Mutating a nanobody against a DUF5753 domain-containing protein

The target is a DUF5753 domain-containing protein from Streptomycetaceae.

Target sequence: MTPMRRDAVYDHRAQQSALPVLVHYDDGGTAESLLVLTPDQVELYAIQFERLISQREQAQGNAA

Starting nanobody, numbered sequentially along the chain: EVQLLESGGGLVQAGDSLRLSCAASGRTSSIDGTGWFRQAPGKEREFVAAIHWIGDITYYADSVKGRFTISRDNAKNTVYLQMNSLKPEDTAIYYCAAATLRNGFWSTREDNFDYWGQGTQVTVSS

In silico complex, binder last:
């Protein structure tokens, strides 16, 4: 699956977030899809993404 | 145990509009998205439009973008498909389909939908 260029959405009524993605199937088909996340899952991924950014910065700094 | 009932189909002329309704009954609180698919004679069933309850996010097949609008009335457990500028190529049986709550994943692919209506015929004459 790949991220789409559609905004992620928070819906307070459901207290959930939706992340648009495009799924690619082995038959060559695609389907627009959603990853539905709880607030705790959003916070978890935010931490993971920050760690990934830091890892990339460290690798770039070491190369210099 | 969700039942879906489509209505609003019929015979119209090219350029006309129709509004399809999909009324859900039973355990409707478990539904998190509703879609419309269509099947013309001799063709595979194809995706038309869908709406997901989170954010009321909508999806359309390229062939109907700008002409069809999906919407919902949560108070009535009903989803609508407004079809404008109808063409003979839109002639098909239109099926309403519902997806139940999933562990973090929802999709517009046909196999994501657990419940299906009986279909309503839309015929567009030239």
């Amino acid at each position: 699956m790949t991220p789409m260029r559609r905004d992620a959405v928070y819906d307070h009524r459901a207290q959930q977030s939706a992340l648009p993605v495009l799924v690619h199937y082995d038959d060559g088909g695609t389907a627009e899809s959603l990853l539905v996340l709880t607030p705790d899952q959003v916070e978890l991924y935010a931490i993971q993404f920050e760690r990934l950014i830091s890892q990339r910065e460290q690798a770039q700094g070491n190369a210099a | 145990e969700v039942q879906l009932l489509e209505s609003g189909g019929g015979l119209v002329q090219a350029g006309d509009s129709l509004r399809l309704s999909c009324a859900a009954s039973g355990r409707t609180s478990s539904i998190d998205g509703t879609g419309w698919f269509r099947q013309a004679p001799g063709k595979e069933r194809e995706f038309v439009a869908a709406i997901h309850w989170i954010g009321d996010i909508t999806y359309y097949a390229d062939s109907v973008k700008g002409r069809f609008t999906i919407s919902r009335d949560n108070a009535k457990n009903t989803v609508y498909l407004q079809m404008n500028s109808l063409k003979p190529e839109d002639t098909a049986i239109y099926y309403c389909a519902a997806a139940t709550l999933r562990n973090g994943f929802w999709s517009t692919r046909e196999d994501n939908f657990d419940y299906w209506g009986q279909g309503t015929q839309v015929t567009v004459s030239s």

All structures and binding changes here come from a prediction model, with nothing measured in the lab.

Round 1 makes His52Phe in the binder's CDR2, and predicted affinity rises. The histidine rests against target Leu34, whereas the phenylalanine reaches both Leu34 and Val36. Binder Ile54 also gains contact with target Asp11, and binder Leu101 with Val36. A nonpolar ring probably suits the two aliphatic target side chains better than a polar imidazole does. This design becomes the template, the running best on which further mutations are made.

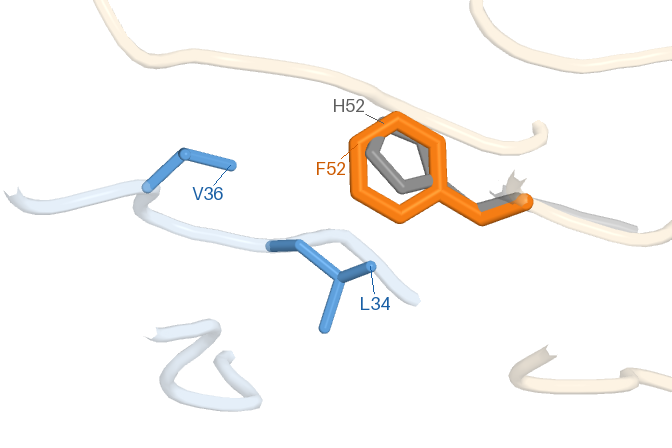
His52Phe beside target Leu34 and Val36, with the old side chain gray, the new one orange and target residues blue. Here and below, any dashes link polar atoms that lie close in one sampled model; the text follows the consensus of the predictions, so the two can differ.

Round 2 tries Tyr59Arg in CDR2, and predicted affinity holds about level. The tyrosine lies against target Arg6, Glu32 and Leu34. Arginine forms a salt bridge with Glu32, but gives up Leu34 and brings its positive charge near Arg6, while binder Thr58 loses its hydrogen bond to Arg6. The gain and losses plausibly cancel, and the template stays.

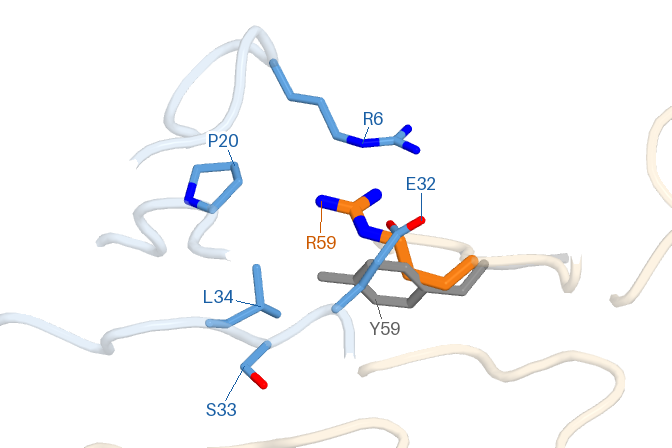
Tyr59Arg with target Arg6, Glu32 and Leu34.

Round 3 pairs Thr58Pro in CDR2 with Gly104Gln in CDR3, and the predicted effect is neutral. Both positions keep their backbone hydrogen bonds, to target Arg6 and Val36 respectively. The glutamine adds hydrogen bonds to target Gln41 and the Val36 backbone. These may be worth little, or the proline may offset them. Neither mutation is kept.

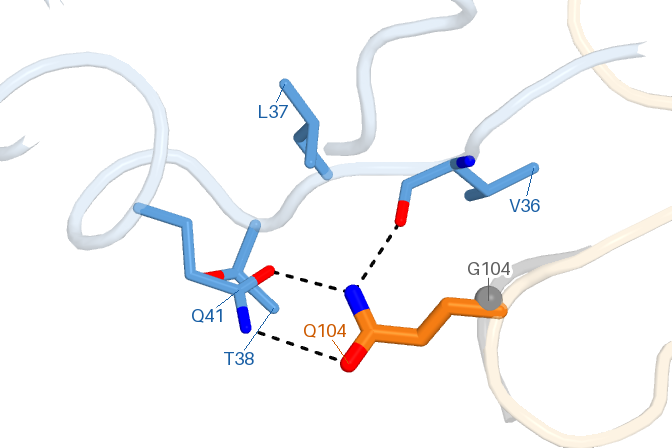
Gly104Gln with target Val36, Leu37, Thr38 and Gln41.

Round 4 makes Trp106Phe in CDR3, and the modelled interaction gets weaker. Like the tryptophan, the phenylalanine contacts target Leu34 through both backbone and side chain. It also reaches target Val36, but binder Phe52 loses its own contact there. Several new contacts appear elsewhere, so the decline has no clear structural explanation. Trp106 stays.

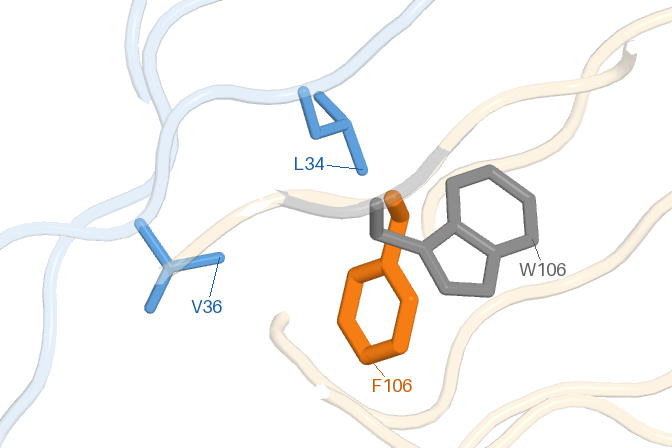
Trp106Phe beside target Leu34 and Val36.

In round 5, Phe105Glu in CDR3 makes predicted affinity fall sharply. The phenylalanine sits against target Val23 and Ser33, and the glutamate variant cannot be placed reliably on the target. A likely cause is that a carboxylate is costly to bury against valine and cannot replace the ring's packing. The mutation is dropped.

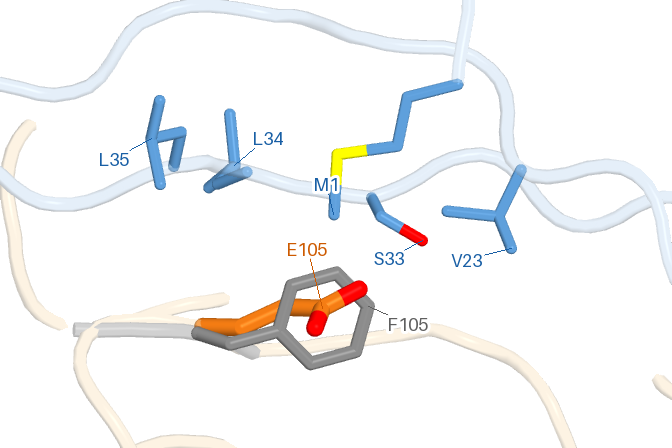
Phe105Glu with target Val23, Ser33 and nearby residues.

Round 6 tries Thr58Ser in CDR2, which is about equal to the template by the score. The backbone hydrogen bond to target Arg6 persists, as it does with proline, suggesting that the side chain matters little here. The template keeps threonine.

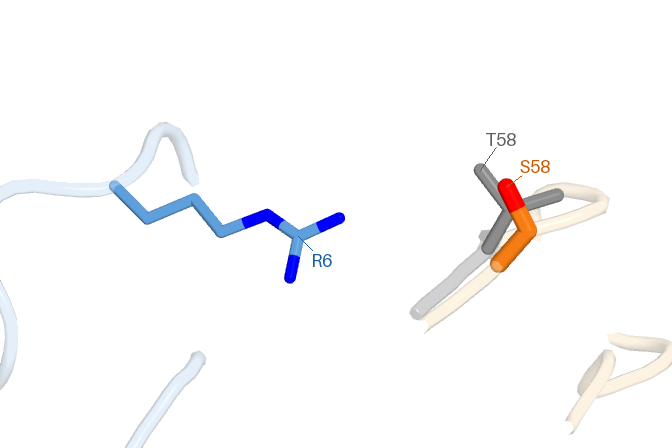
Thr58Ser beside target Arg6.

Round 7 introduces Gly104Leu in CDR3, and the predicted effect is strongly negative. Glycine pairs its backbone with that of target Val36, while the leucine variant has no dependable binding geometry. Size alone is an unlikely cause, since glutamine is accommodated in round 3, albeit alongside another mutation. Perhaps a branched, nonpolar side chain fits poorly where glutamine can hydrogen bond. Gly104 is retained.

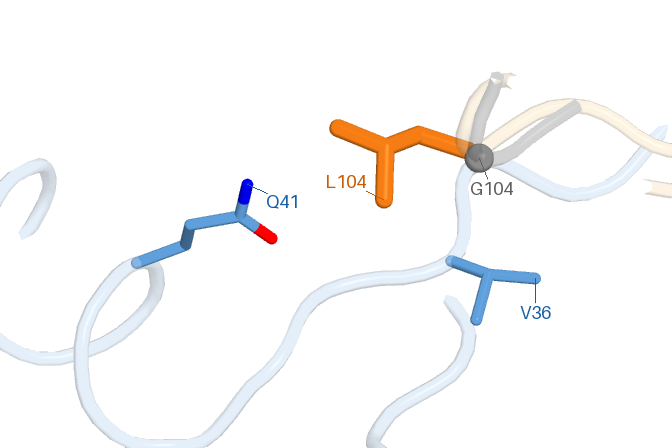
Gly104Leu with target Val36 and Gln41.

With Gly55Phe in CDR2, in round 8, predicted affinity decreases. The ring spreads over target Val9 to Asp11 and Gln16 to Ala18, but the glycine's backbone hydrogen bond to Asp11 disappears. Binder Ile54, Ile57 and Thr58 also lose their respective contacts with target Gln16, Val9 and Arg6. The added bulk seems to unseat the loop, and the mutation is discarded.

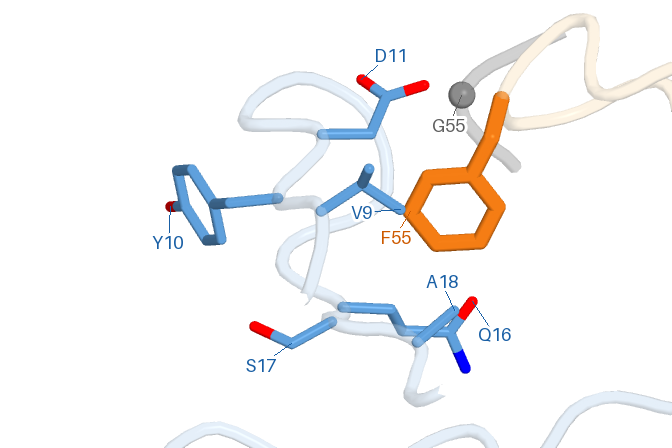
Gly55Phe with target Val9 to Asp11 and Gln16 to Ala18.

Round 9 tests Gly55Tyr at the same site, and it is inferior by the score. The modelled complex is too uncertain to show what becomes of the bond to target Asp11. Together, the two aromatic variants suggest there is little room for a ring, so glycine remains.

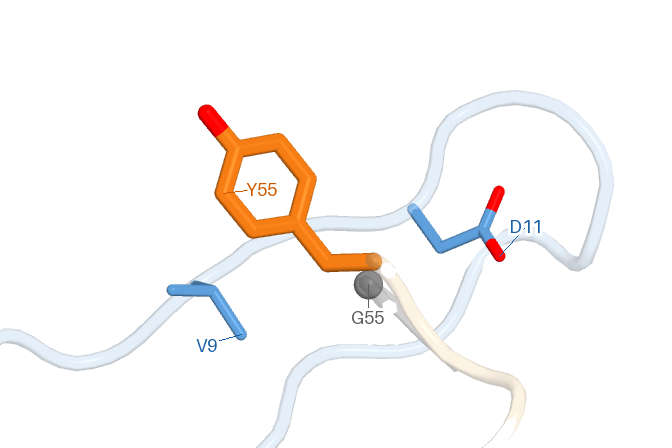
Gly55Tyr beside target Val9 and Asp11.

Round 10 combines Trp106Tyr and Ser107Thr in CDR3, and predicted affinity falls. In the template, Trp106 lies along target Leu34 and Ser107 hydrogen bonds to target Ser33. The variant gives no trustworthy arrangement to compare. A cost from shrinking the ring at 106 would agree with round 4, but the two mutations cannot be separated, and neither goes forward.

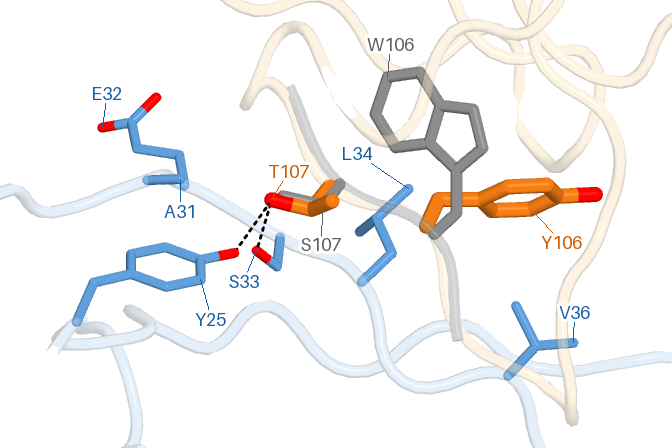
Trp106Tyr and Ser107Thr with target Tyr25, Ala31 to Leu34, and Val36.

Round 11 makes Leu101Arg in CDR3, with a negative predicted effect. Leucine touches target Val36, whereas arginine finds no stable partner, and the bond from binder Thr58 to target Arg6 is lost too. The nonpolar surface around Val36 presumably has little to offer a charged group. Leucine is kept.

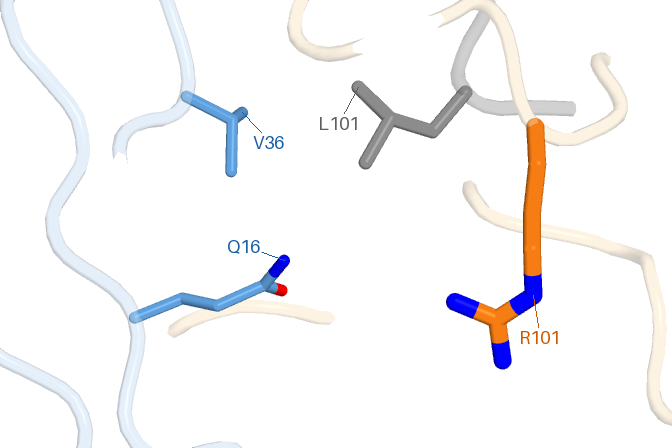
Leu101Arg with target Gln16 and Val36.

In round 12 the mutation is Phe105Asp in CDR3, and the modelled interaction gets much weaker. Without the ring that covers target Val23 and Ser33, the prediction again fails to settle on a binding mode. Both acids fare badly, though they do not distinguish the cost of adding charge from that of removing the ring. Phe105 stays.

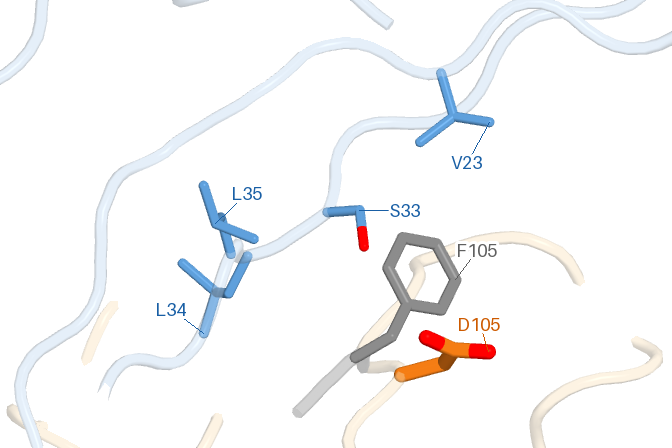
Phe105Asp with target Val23, Ser33, Leu34 and Leu35.

Round 13 tries Phe52Leu in CDR2, and predicted affinity decreases. Leucine holds on to target Leu34 but misses Val36, and a new contact between binder Thr108 and target Glu32 does not compensate. Since histidine also misses Val36, phenylalanine's advantage appears to involve reach as well as hydrophobicity. The template is unchanged.

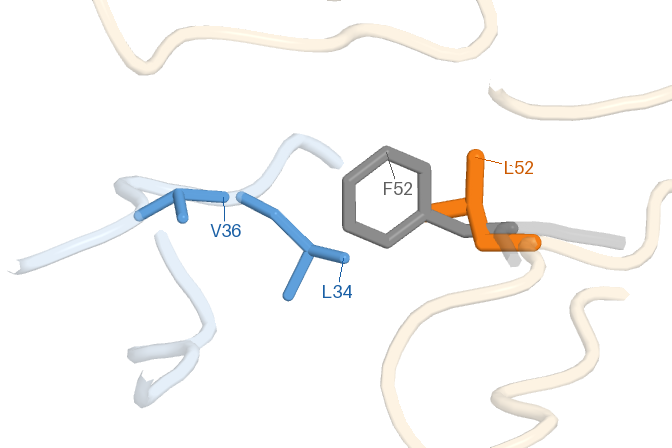
Phe52Leu beside target Leu34 and Val36.

Round 14 introduces Arg109Trp in CDR3, which is far inferior by the score. The arginine leans on target Tyr25 and forms a salt bridge with target Asp27. The variant's placement is unreliable, but a rigid, neutral indole cannot supply that charge pairing and may not fit where the flexible arginine does. Arg109 remains.

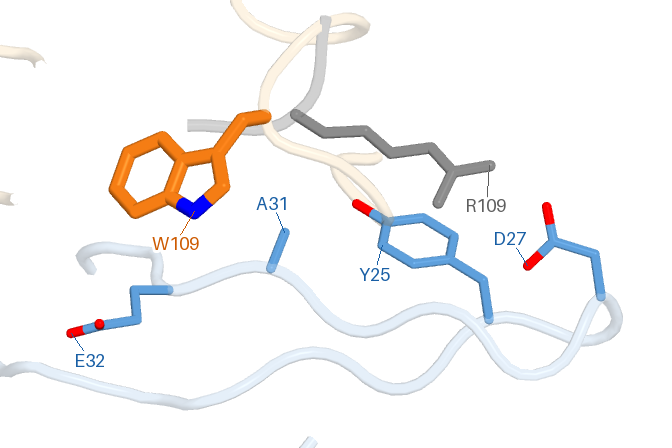
Arg109Trp laid onto the template's pose, with target Tyr25, Asp27, Ala31 and Glu32.

Round 15 combines Trp53Tyr and Tyr59Asn in CDR2, and predicted affinity increases. Position 53 stays peripheral: tryptophan grazes target Asp11, and tyrosine brushes Asp11 and Arg13. At 59, packing against target Arg6, Glu32 and Leu34 gives way to a hydrogen bond with Glu32. Binder Ile54 also picks up target Ala14. The loop may sit more comfortably, but neither mutation can be credited alone. Both enter the template.

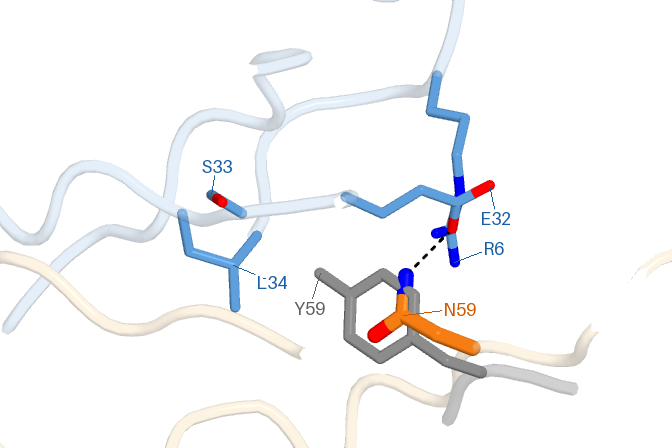
Tyr59Asn with target Arg6, Glu32, Ser33 and Leu34.

Round 16 makes Asn59Phe in that template, and the modelled interaction gets stronger. The hydrogen bond to target Glu32 is exchanged for ring packing against Glu32 and Leu34, while binder Trp106 loses its side-chain contact with Leu34. Covering this surface may be worth more than a polar bond that competes with water. Tyrosine also covers it, but the two rings are never compared in the same background. Phe59 is kept.

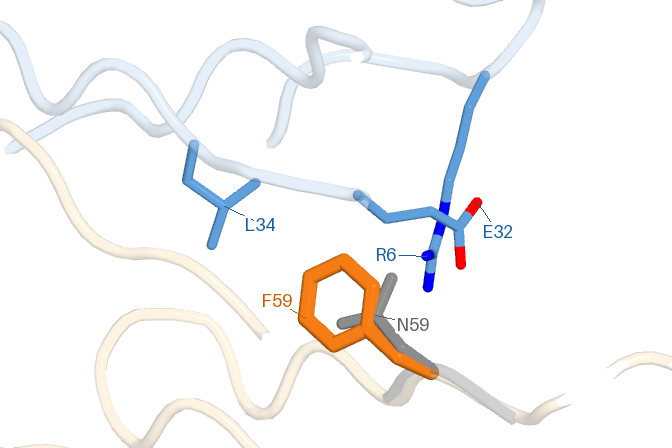
Asn59Phe with target Arg6, Glu32 and Leu34.

This design is the best overall, differing from the start by His52Phe, Trp53Tyr and Tyr59Phe. It is far superior to the starting nanobody by the score, and its interface is predicted with moderate confidence.

Final sequence: EVQLLESGGGLVQAGDSLRLSCAASGRTSSIDGTGWFRQAPGKEREFVAAIFYIGDITFYADSVKGRFTISRDNAKNTVYLQMNSLKPEDTAIYYCAAATLRNGFWSTREDNFDYWGQGTQVTVSS

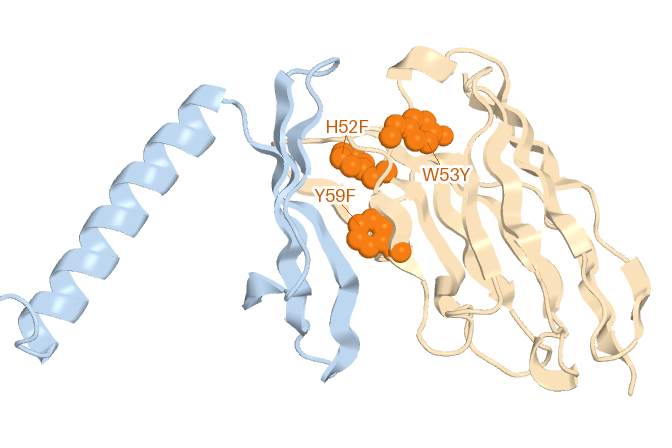
The final complex, with the target pale blue, the binder pale orange and side chains that differ from the start as orange spheres.

The predictions favor a binder whose CDR3 runs along the target strand from Glu32 to Val36, pairing backbones through binder Gly104, Trp106 and Thr108. Around that pairing, they favor Phe105 over target Val23 and Ser33, the large tryptophan ring at 106, and Arg109 against target Tyr25, although its salt bridge to Asp27 is absent from the final model. Binder Ser107 adds a hydrogen bond to Ser33. Target Leu34 and Val36 are best covered by nonpolar side chains, here Phe52, Ile57, Phe59 and Leu101. Near target Asp11, the preferred CDR2 keeps a compact Gly55 beside Ile54, while position 58 bonds through its backbone and tolerates some variety.

The changes to avoid, by these predictions, are above all an acid at binder position 105, leucine at 104 and tryptophan at 109, followed by a ring at 55, arginine at 101 and smaller side chains at 52 or 106. Extra contacts alone do not ensure higher predicted affinity, especially when neighboring residues lose theirs.